A binder for this MarR-family DNA-binding transcriptional regulator from Eubacteriales faces a mixed chemical problem. The site combines acidic side chains, histidines, nonpolar helix surfaces and a loop with exposed backbone. Covering nonpolar surface is generally favorable, but each polar group that loses its water needs a new partner.

The target sequence: MKQYHEILEKVIELTNVMNKTSKCARDFGVGILLYPAEIHTIEAIGAHESINANALAKLLGITNGAVTQTTNKLLQKGLVEKFKVEGNQKAVYLKLTALGRTAEQAHDHFHAQSYQNVIKYLSSLSQEHRDAILAFLDVYIENLPRK

The starting design, a 78-residue helical minibinder: PSLAEQLMRVLRRLFRLMYDVQQRLQARYERLERRGGGGDDEEEEEEAAADTEQFFSLARMAKYIYQYFAEQIKEEQQ

Predicted starting complex, target first:
Amino acid sequence: MKQYHEILEKVIELTNVMNKTSKCARDFGVGILLYPAEIHTIEAIGAHESINANALAKLLGITNGAVTQTTNKLLQKGLVEKFKVEGNQKAVYLKLTALGRTAEQAHDHFHAQSYQNVIKYLSSLSQEHRDAILAFLDVYIENLPRK
Amino acid sequence: PSLAEQLMRVLRRLFRLMYDVQQRLQARYERLERRGGGGDDEEEEEEAAADTEQFFSLARMAKYIYQYFAEQIKEEQQ
Repeated sequence: MKQYHEILEKVIELTNVMNKTSKCARDFGVGILLYPAEIHTIEAIGAHESINANALAKLLGITNGAVTQTTNKLLQKGLVEKFKVEGNQKAVYLKLTALGRTAEQAHDHFHAQSYQNVIKYLSSLSQEHRDAILAFLDVYIENLPRK
Repeated sequence: PSLAEQLMRVLRRLFRLMYDVQQRLQARYERLERRGGGGDDEEEEEEAAADTEQFFSLARMAKYIYQYFAEQIKEEQQ
């Protein structure tokens, strides 16, 4: 069997797996299912000391209404909480609860373990083999349909 | 080039990619606010979710590469 067909089949399989996982709710070890939009919002809140819904909408590239919907779900799940800062009583800010930080860290640990295995494998290869992989990916990306 | 120099080149590239994605997200937000939320909201939200996943995937990659190679640099300096 010609091995280059198997390589192309693996690219298709990879794309399918990635697309599937991008739409599924998952439990990252805190007993709470989180959809991708929810975990992205947790990541954005966790990256800032204080952030309001409008700033989240800008960061996530979605409407203010969509952010409000997602943040309300996270409030109900006990993963985020509201607070106000001195000198600006009208602005409502969001931060992660202790449970929200646990979810953020568990999500990070899951990805770190997966990434470590891939990095370890790549580091075991010769530079010539890594260059061949890069060249293949560059050719594939360059030849994808464009608008 | 030293391991530290190689690491810094990789991190600079990843941060540039993250900046490009953030610019797309910001532009989308501004476009959606001008429209008042018409027509293509579901498609725009799916595109935003894909771009957001790309942004945080790049951020995680930068962190994990740094963590992996920081240990290697420490070992070289001993």

All structures and binding outcomes here come from computation, not experiment. Each candidate is made from the parent sequence, the best design so far, and its replacements are carried forward only if it ranks higher.

## Candidate 1: E45V+Y64S+I65V

Binder Y64 hydrogen-bonds to target D108 and lies against H111, A112 and Y115. Binder I65 also meets target Y115, while E45 grazes target A66. Introducing these replacements decreases predicted affinity.

S64 retains only the Y115 contact, V65 shifts to target I119, and V45 has no steady partner. Losing the tyrosine's ring and hydrogen bonds is the likeliest cause, although that change is not isolated.

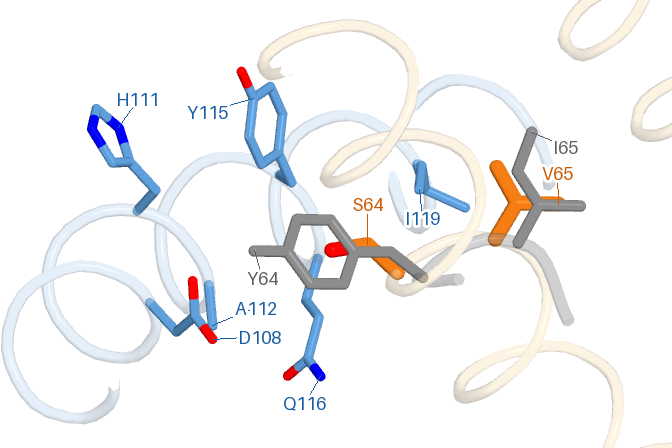
Y64S+I65V near target D108, Y115 and I119, with old side chains gray, new ones orange and target residues blue. In every panel, a dashed line is a polar contact in that particular model; only those that persist from model to model count as bonds in the text.

## Candidate 2: Q26V+Y29H

Binder Q26 brushes target K58, and Y29 rests on target A57 and K58 while hydrogen-bonding to N54 and N64. If tested, Q26V+Y29H is expected to come out ahead, and it becomes the parent sequence.

V26 now packs against K58. H29 trades the tyrosine's hydrogen bonds for one to the backbone of target I62 and adds contact with G61, while binder E33 gains a bond to the backbone of target N64. The pair plausibly seats the first helix better along the loop.

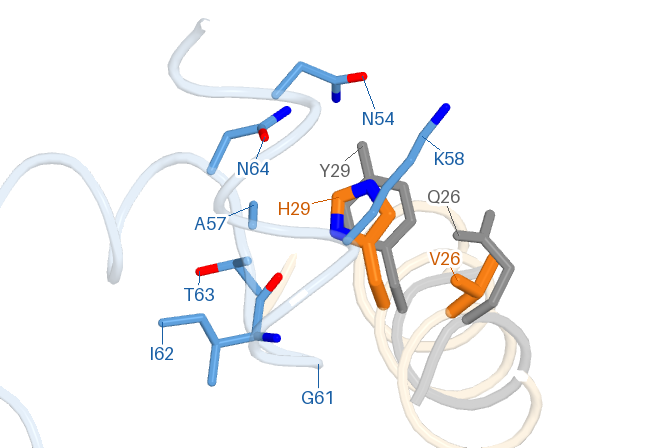
Q26V+Y29H beside target A57, K58, G61 and I62.

## Candidate 3: E33P+E53K

Binder E33 bonds to the backbone of target N64, and E53 to target H40. It would seem that E33P+E53K leaves predicted affinity far lower.

No reliable bound arrangement emerges, so there are no contacts to inspect. Proline may distort the helix while removing a hydrogen bond, and lysine may suit H40 poorly.

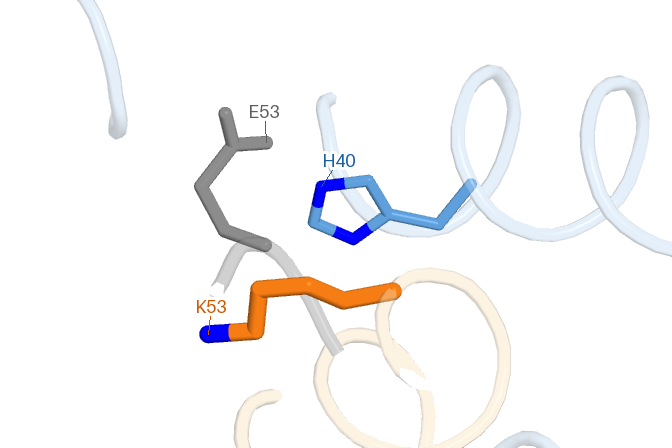
E53K near target H40, laid onto the parent's pose.

## Candidate 4: L25S+E53S

Binder L25 touches target L59 and G61, and E53 hydrogen-bonds to target H40. With L25S+E53S, predicted binding stays about where it was.

Both serines make only glancing contact, but binder Q22 now meets target L59, and T52 packs against target L60. Either these gains compensate or the original side chains contribute little.

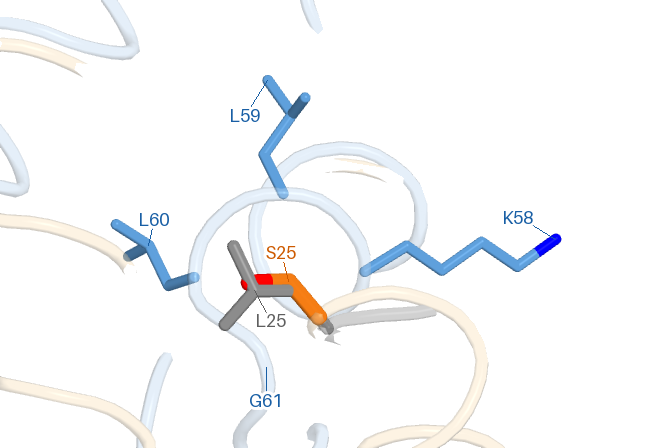
L25S facing target K58, L59, L60 and G61.

## Candidate 5: R28E+A49V+Y68L

Binder R28 lies on target G61, A49 skims target H40, and Y68 covers target I119 while hydrogen-bonding to S123. Computed affinity worsens with these replacements.

L68 has no lasting contact, E28 and V49 scarcely reach the target, and binder L25 leaves target L59. Lost contact at both ends of the interface probably contributes.

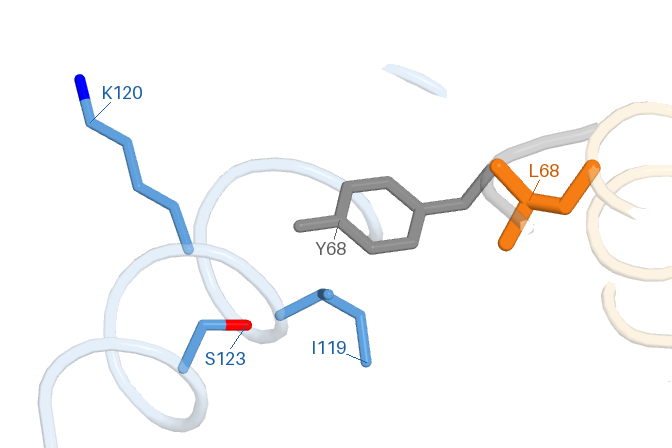
Y68L near target I119, K120 and S123.

## Candidate 6: T52Y+F56Q

Binder T52 touches target H40 and bonds to the backbone of L60, while F56 covers target E43 and A44. Relative to the parent sequence, modelled binding persists essentially unchanged.

Y52 loses the hydrogen bond but spreads across target H40, L59 and L60, whereas Q56 keeps only E43. A ring gained at one position may offset a ring lost one turn away.

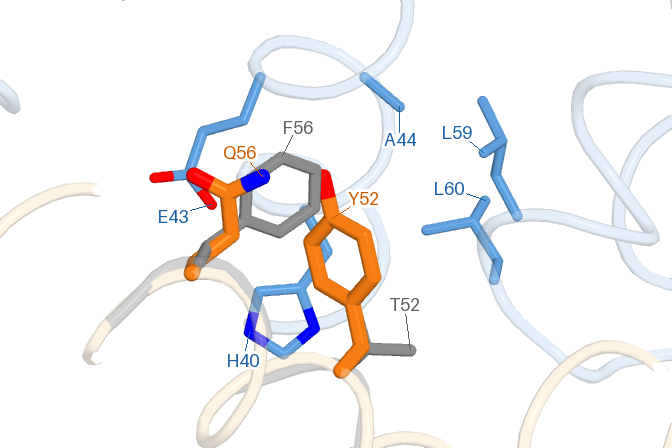
T52Y+F56Q against target H40, E43, A44, L59 and L60.

## Candidate 7: L25S+T52A+F55Y

Binder L25 contacts target L59 and G61, T52 engages target H40 and the L60 backbone, and F55 hardly reaches target L59. Introducing the three replacements increases predicted affinity, and all enter the parent sequence.

Y55 packs against L59 as S25 withdraws. A52 keeps H40 without the backbone bond, and binder E33 adds contact with target T63. Y55 may take over the leucine's role, but its contribution is not isolated.

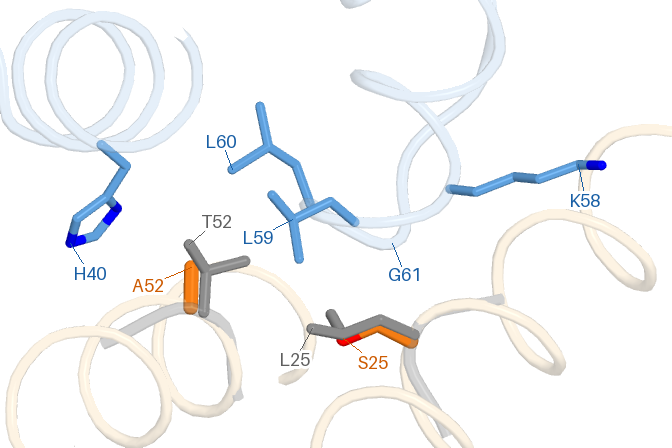
L25S+T52A near target H40, L59, L60 and G61.

## Candidate 8: F56G+I65L

Binder F56 now spans target H40, E43 and A44, and I65 touches target I119. If tested, F56G+I65L is predicted to fall far behind the parent sequence.

The binder cannot be placed with confidence. Glycine removes the ring and favors helices poorly, making it a likelier cause than the conservative leucine.

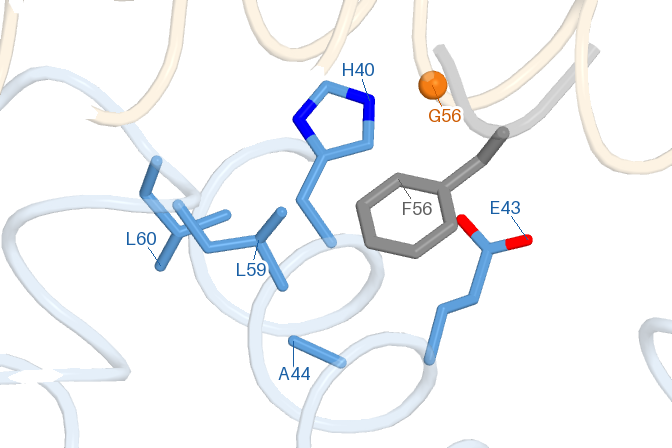
F56G near target H40, E43 and A44, laid onto the parent's pose.

## Candidate 9: S25E+R60T+K63Y

Binder R60 and K63 form salt bridges with target E43 and D108 respectively, while S25 makes only marginal contact. These replacements would seem to leave computed affinity much lower.

No convincing complex is obtained. Removing two positive partners of the target's acids while adding a negative charge probably spoils the electrostatic match.

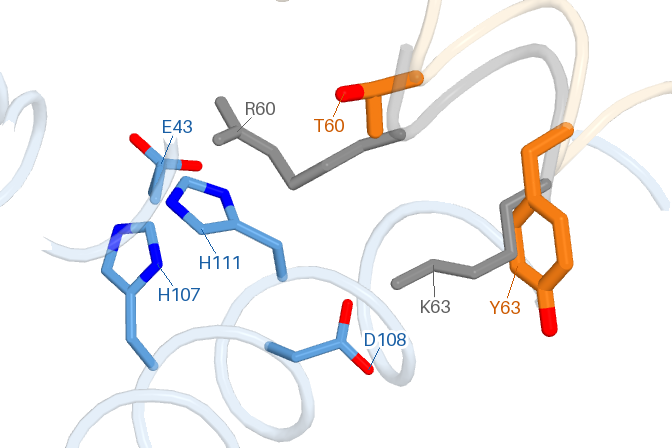
R60T+K63Y near target E43, D108 and H111, superimposed on the parent's pose.

## Candidate 10: S2T+A59M+M61L

Binder S2 and A59 have no steady partners, and M61 leans on target Y115. With S2T+A59M+M61L, predicted binding stays roughly level.

L61 preserves the Y115 contact, M59 reaches target A47, and binder Q22 meets target L59. Leucine appears an adequate nonpolar substitute, and the added contacts bring no evident benefit.

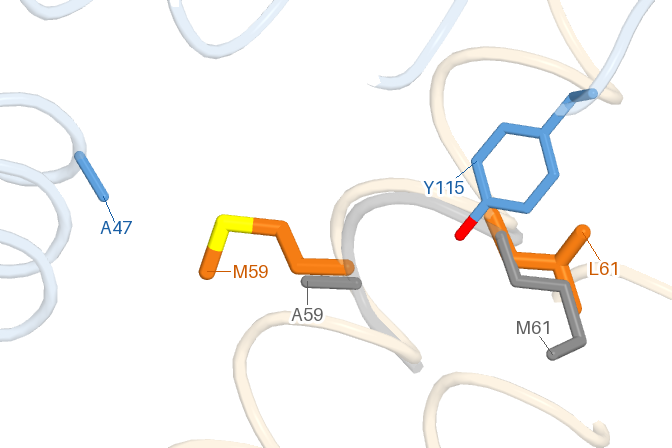
A59M+M61L beside target A47 and Y115.

## Candidate 11: R60Y+I65A

Binder R60 pairs with target E43 and rests against H111, while I65 meets target I119. Predicted affinity worsens sharply on replacing both.

The model finds no dependable placement. Tyrosine cannot supply arginine's charge, and alanine offers little nonpolar surface, so both losses may matter.

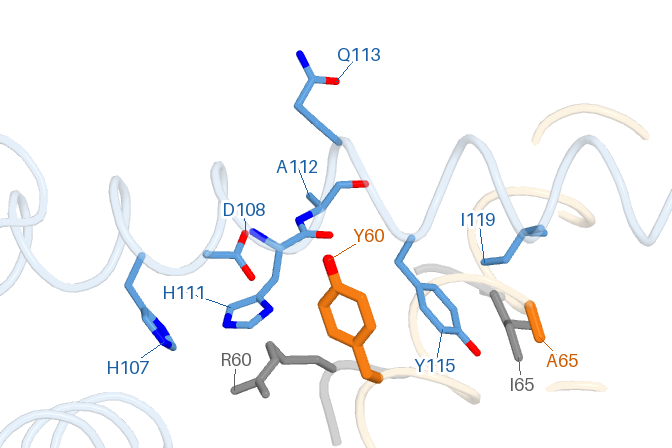
R60Y+I65A near target H111, Y115 and I119, laid onto the parent's pose.

## Candidate 12: E33K+R60Y

Binder E33 touches target T63 and N64, bonding to the latter's backbone, and R60 bridges to target E43. Relative to the parent sequence, modelled binding deteriorates greatly.

Y60 hydrogen-bonds to target E43, H107 and D108, but the salt bridge is gone, K33 disengages, and binder Y64 loses its bonds to D108. The new neutral bonds apparently cannot repay those losses.

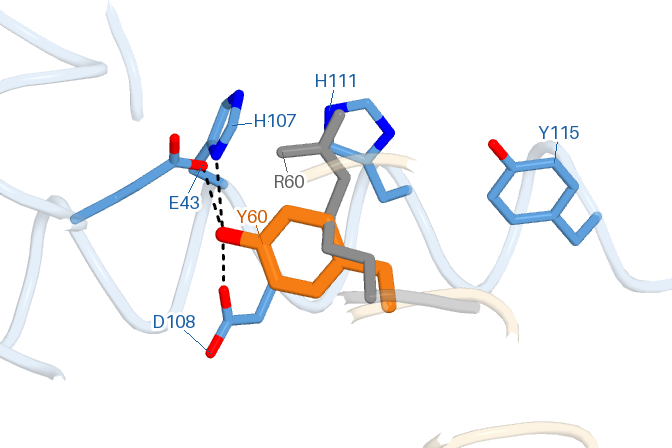
R60Y among target E43, H107, D108 and H111.

## Candidate 13: E33L+F56Y

Binder E33 holds target T63 and N64, and F56 sits over target H40, E43 and A44. Introducing E33L+F56Y decreases predicted affinity.

L33 finds no stable partner, Y56 no longer packs against H40, and binder Y55 leaves target L59. Leucine's side chain cannot hydrogen-bond, and the added hydroxyl may shift the ring, so either could be responsible.

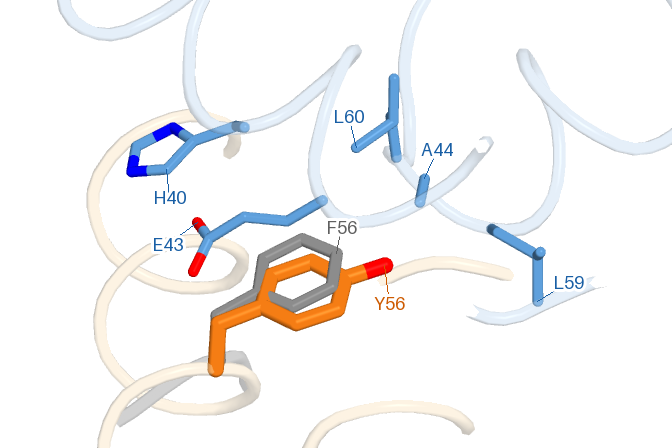
F56Y against target H40, E43 and A44.

## Candidate 14: A52Y+F56N

Binder A52 and F56 share target H40, with the ring also covering E43 and A44. If tested, A52Y+F56N is expected to finish far behind the parent sequence.

Y52 packs broadly and N56 bonds to E43, yet binder V26, Y55 and Y64 lose packing against target K58, L59 and D108 respectively. Since candidate 6 tolerates Y52, the fault may lie with the shorter amide at 56 or with crowding beside Y55.

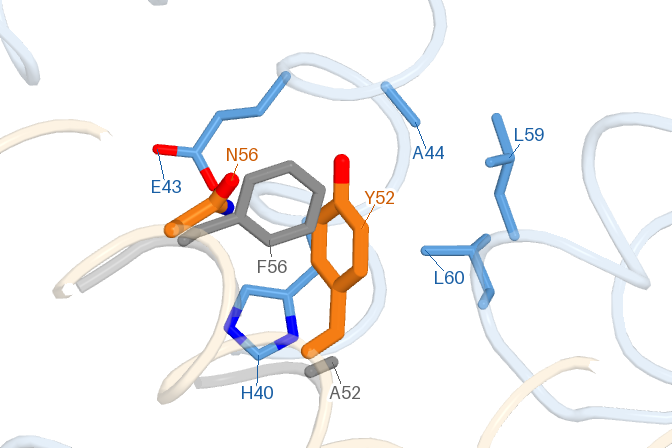
A52Y+F56N near target H40, E43, A44, L59 and L60.

## Candidate 15: F56Y+K63L

Binder F56 lies across target H40, E43 and A44, and K63 pairs with target D108. It would seem that F56Y+K63L leaves predicted affinity far lower.

Y56 gains a bond to the A44 backbone but loses H40. L63 disengages, and binder Y64 loses a hydrogen bond to D108. The drop exceeds that of candidate 13, which shares F56Y, suggesting that the lysine's salt bridge matters.

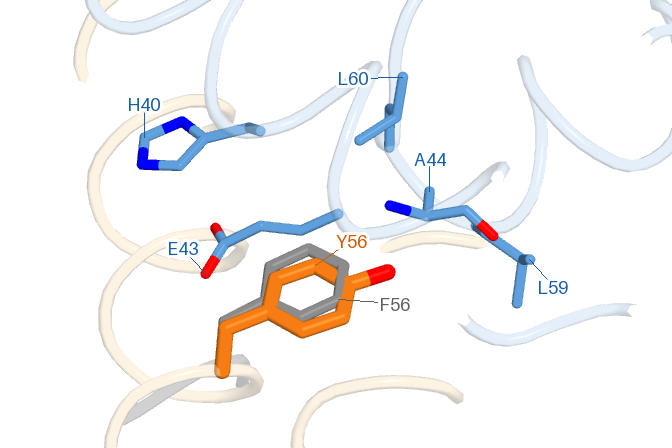
F56Y beside target H40, E43, A44 and L59.

## Candidate 16: L11E+Q23A+E53S

Binder L11 and Q23 make no steady target contact, while E53 bonds to target H40. With these replacements, computed binding goes down steeply.

S53 only brushes H40, and binder Y64 loses packing against target D108 and H111. Local contacts explain little, since candidate 4 tolerates E53S. A charge at position 11 might disturb the binder's own fold.

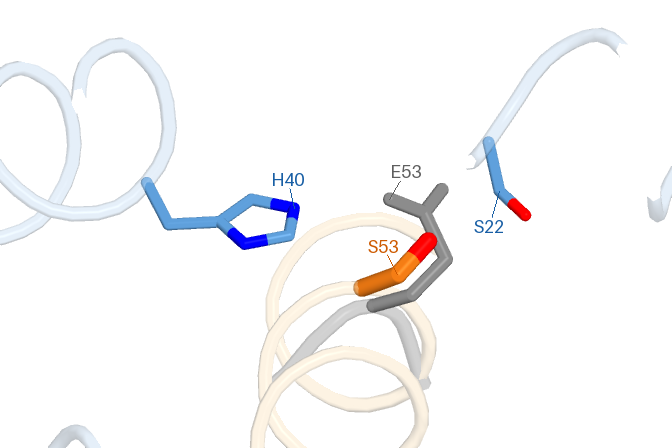
E53S near target S22 and H40.

## Candidate 17: H29W+R60K

Binder H29 fits against target A57, K58 and G61 and bonds to the I62 backbone, while R60 pairs with target E43. Predicted affinity worsens substantially with H29W+R60K.

K60 bridges to both target E43 and D108. W29, however, loses G61 and I62, and binder E33 loses its bond to target N64. With the positive charge preserved, tryptophan's bulk at the loop is the more plausible cause.

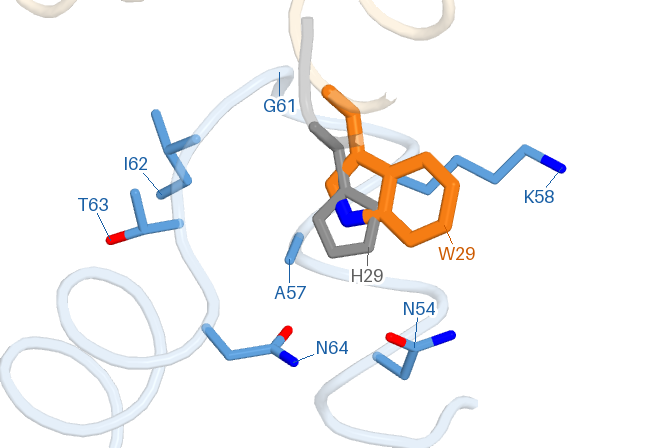
H29W beside target A57, K58, G61 and I62.

## Candidate 18: R28M+E33A+A48E

Binder R28 touches target G61, E33 engages target T63 and N64, and A48 grazes target L60, G61 and I62. Relative to the parent sequence, predicted binding deteriorates severely.

No trustworthy pose results. Alanine cannot keep the glutamate's hydrogen bond, and E48 may push a charge against the loop, but the effects cannot be separated.

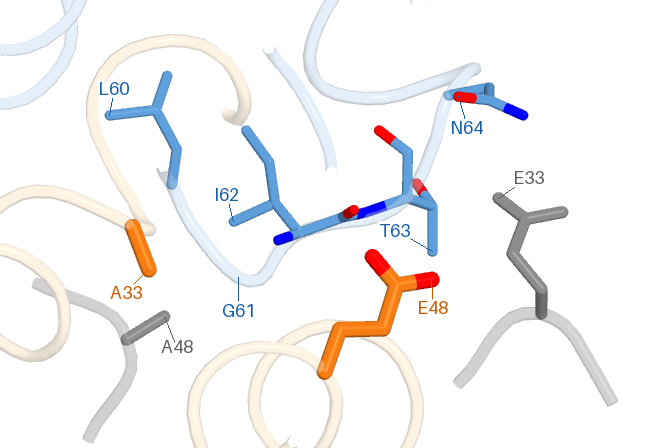
E33A+A48E along target L60 to N64, overlaid on the parent's pose.

## Candidate 19: A52Q+Y68W

Binder A52 touches target H40, and Y68 contacts target I119 and bonds to S123. Introducing A52Q+Y68W leaves predicted affinity about the same.

Q52 hydrogen-bonds to target H40 and the L60 backbone, while W68 keeps I119 but gives up S123. The gain and loss may cancel, or both may be small.

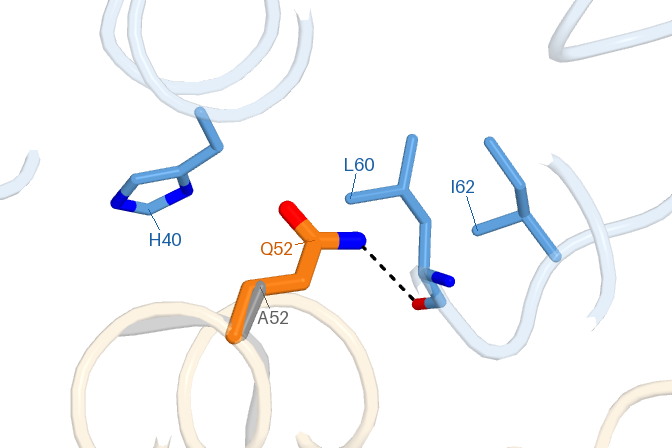
A52Q near target H40, L60 and I62.

## The resulting design and the site's preferences

The best design overall is candidate 7, which carries L25S+Q26V+Y29H+T52A+F55Y relative to the start. It ranks above the starting design, with a moderately confident predicted interface.

Its sequence: PSLAEQLMRVLRRLFRLMYDVQQRSVARHERLERRGGGGDDEEEEEEAAADAEQYFSLARMAKYIYQYFAEQIKEEQQ

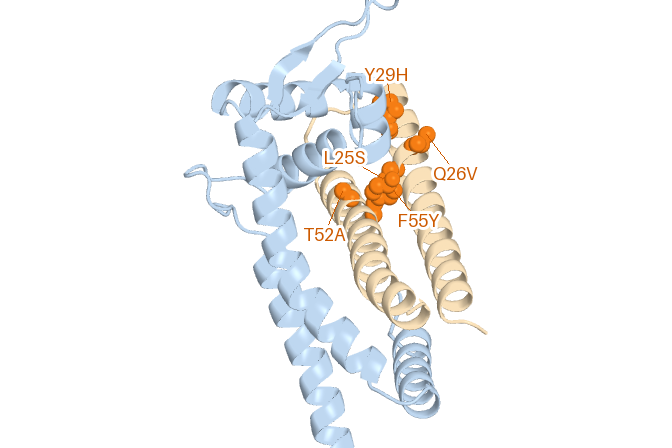
The final complex, with the target pale blue, the binder pale orange and side chains that differ from the start as orange spheres.

Along the target's loop, the predictions favor binder side chains that hydrogen-bond to backbone: a compact histidine at 29 and glutamate at 33. Nearby, binder V26 and Y55 cover target K58 and L59. On the binder's second helix, they favor phenylalanine at 56 over target H40, E43 and A44, positive charges at 60 and 63 opposite target E43 and D108, and tyrosine at 64 for combined packing and hydrogen bonding. Nonpolar residues at binder positions 61 and 65 and an aromatic at 68 cover target Y115 and I119. Binder positions 25 and 52 accept more variety, depending on their neighbors.

The predictions disfavor removing those positive charges, replacing E33, placing tryptophan at 29, stripping the rings from 56 or 64 without compensation, and perhaps charging position 11. Because every candidate combines replacements, each single-position preference remains an inference.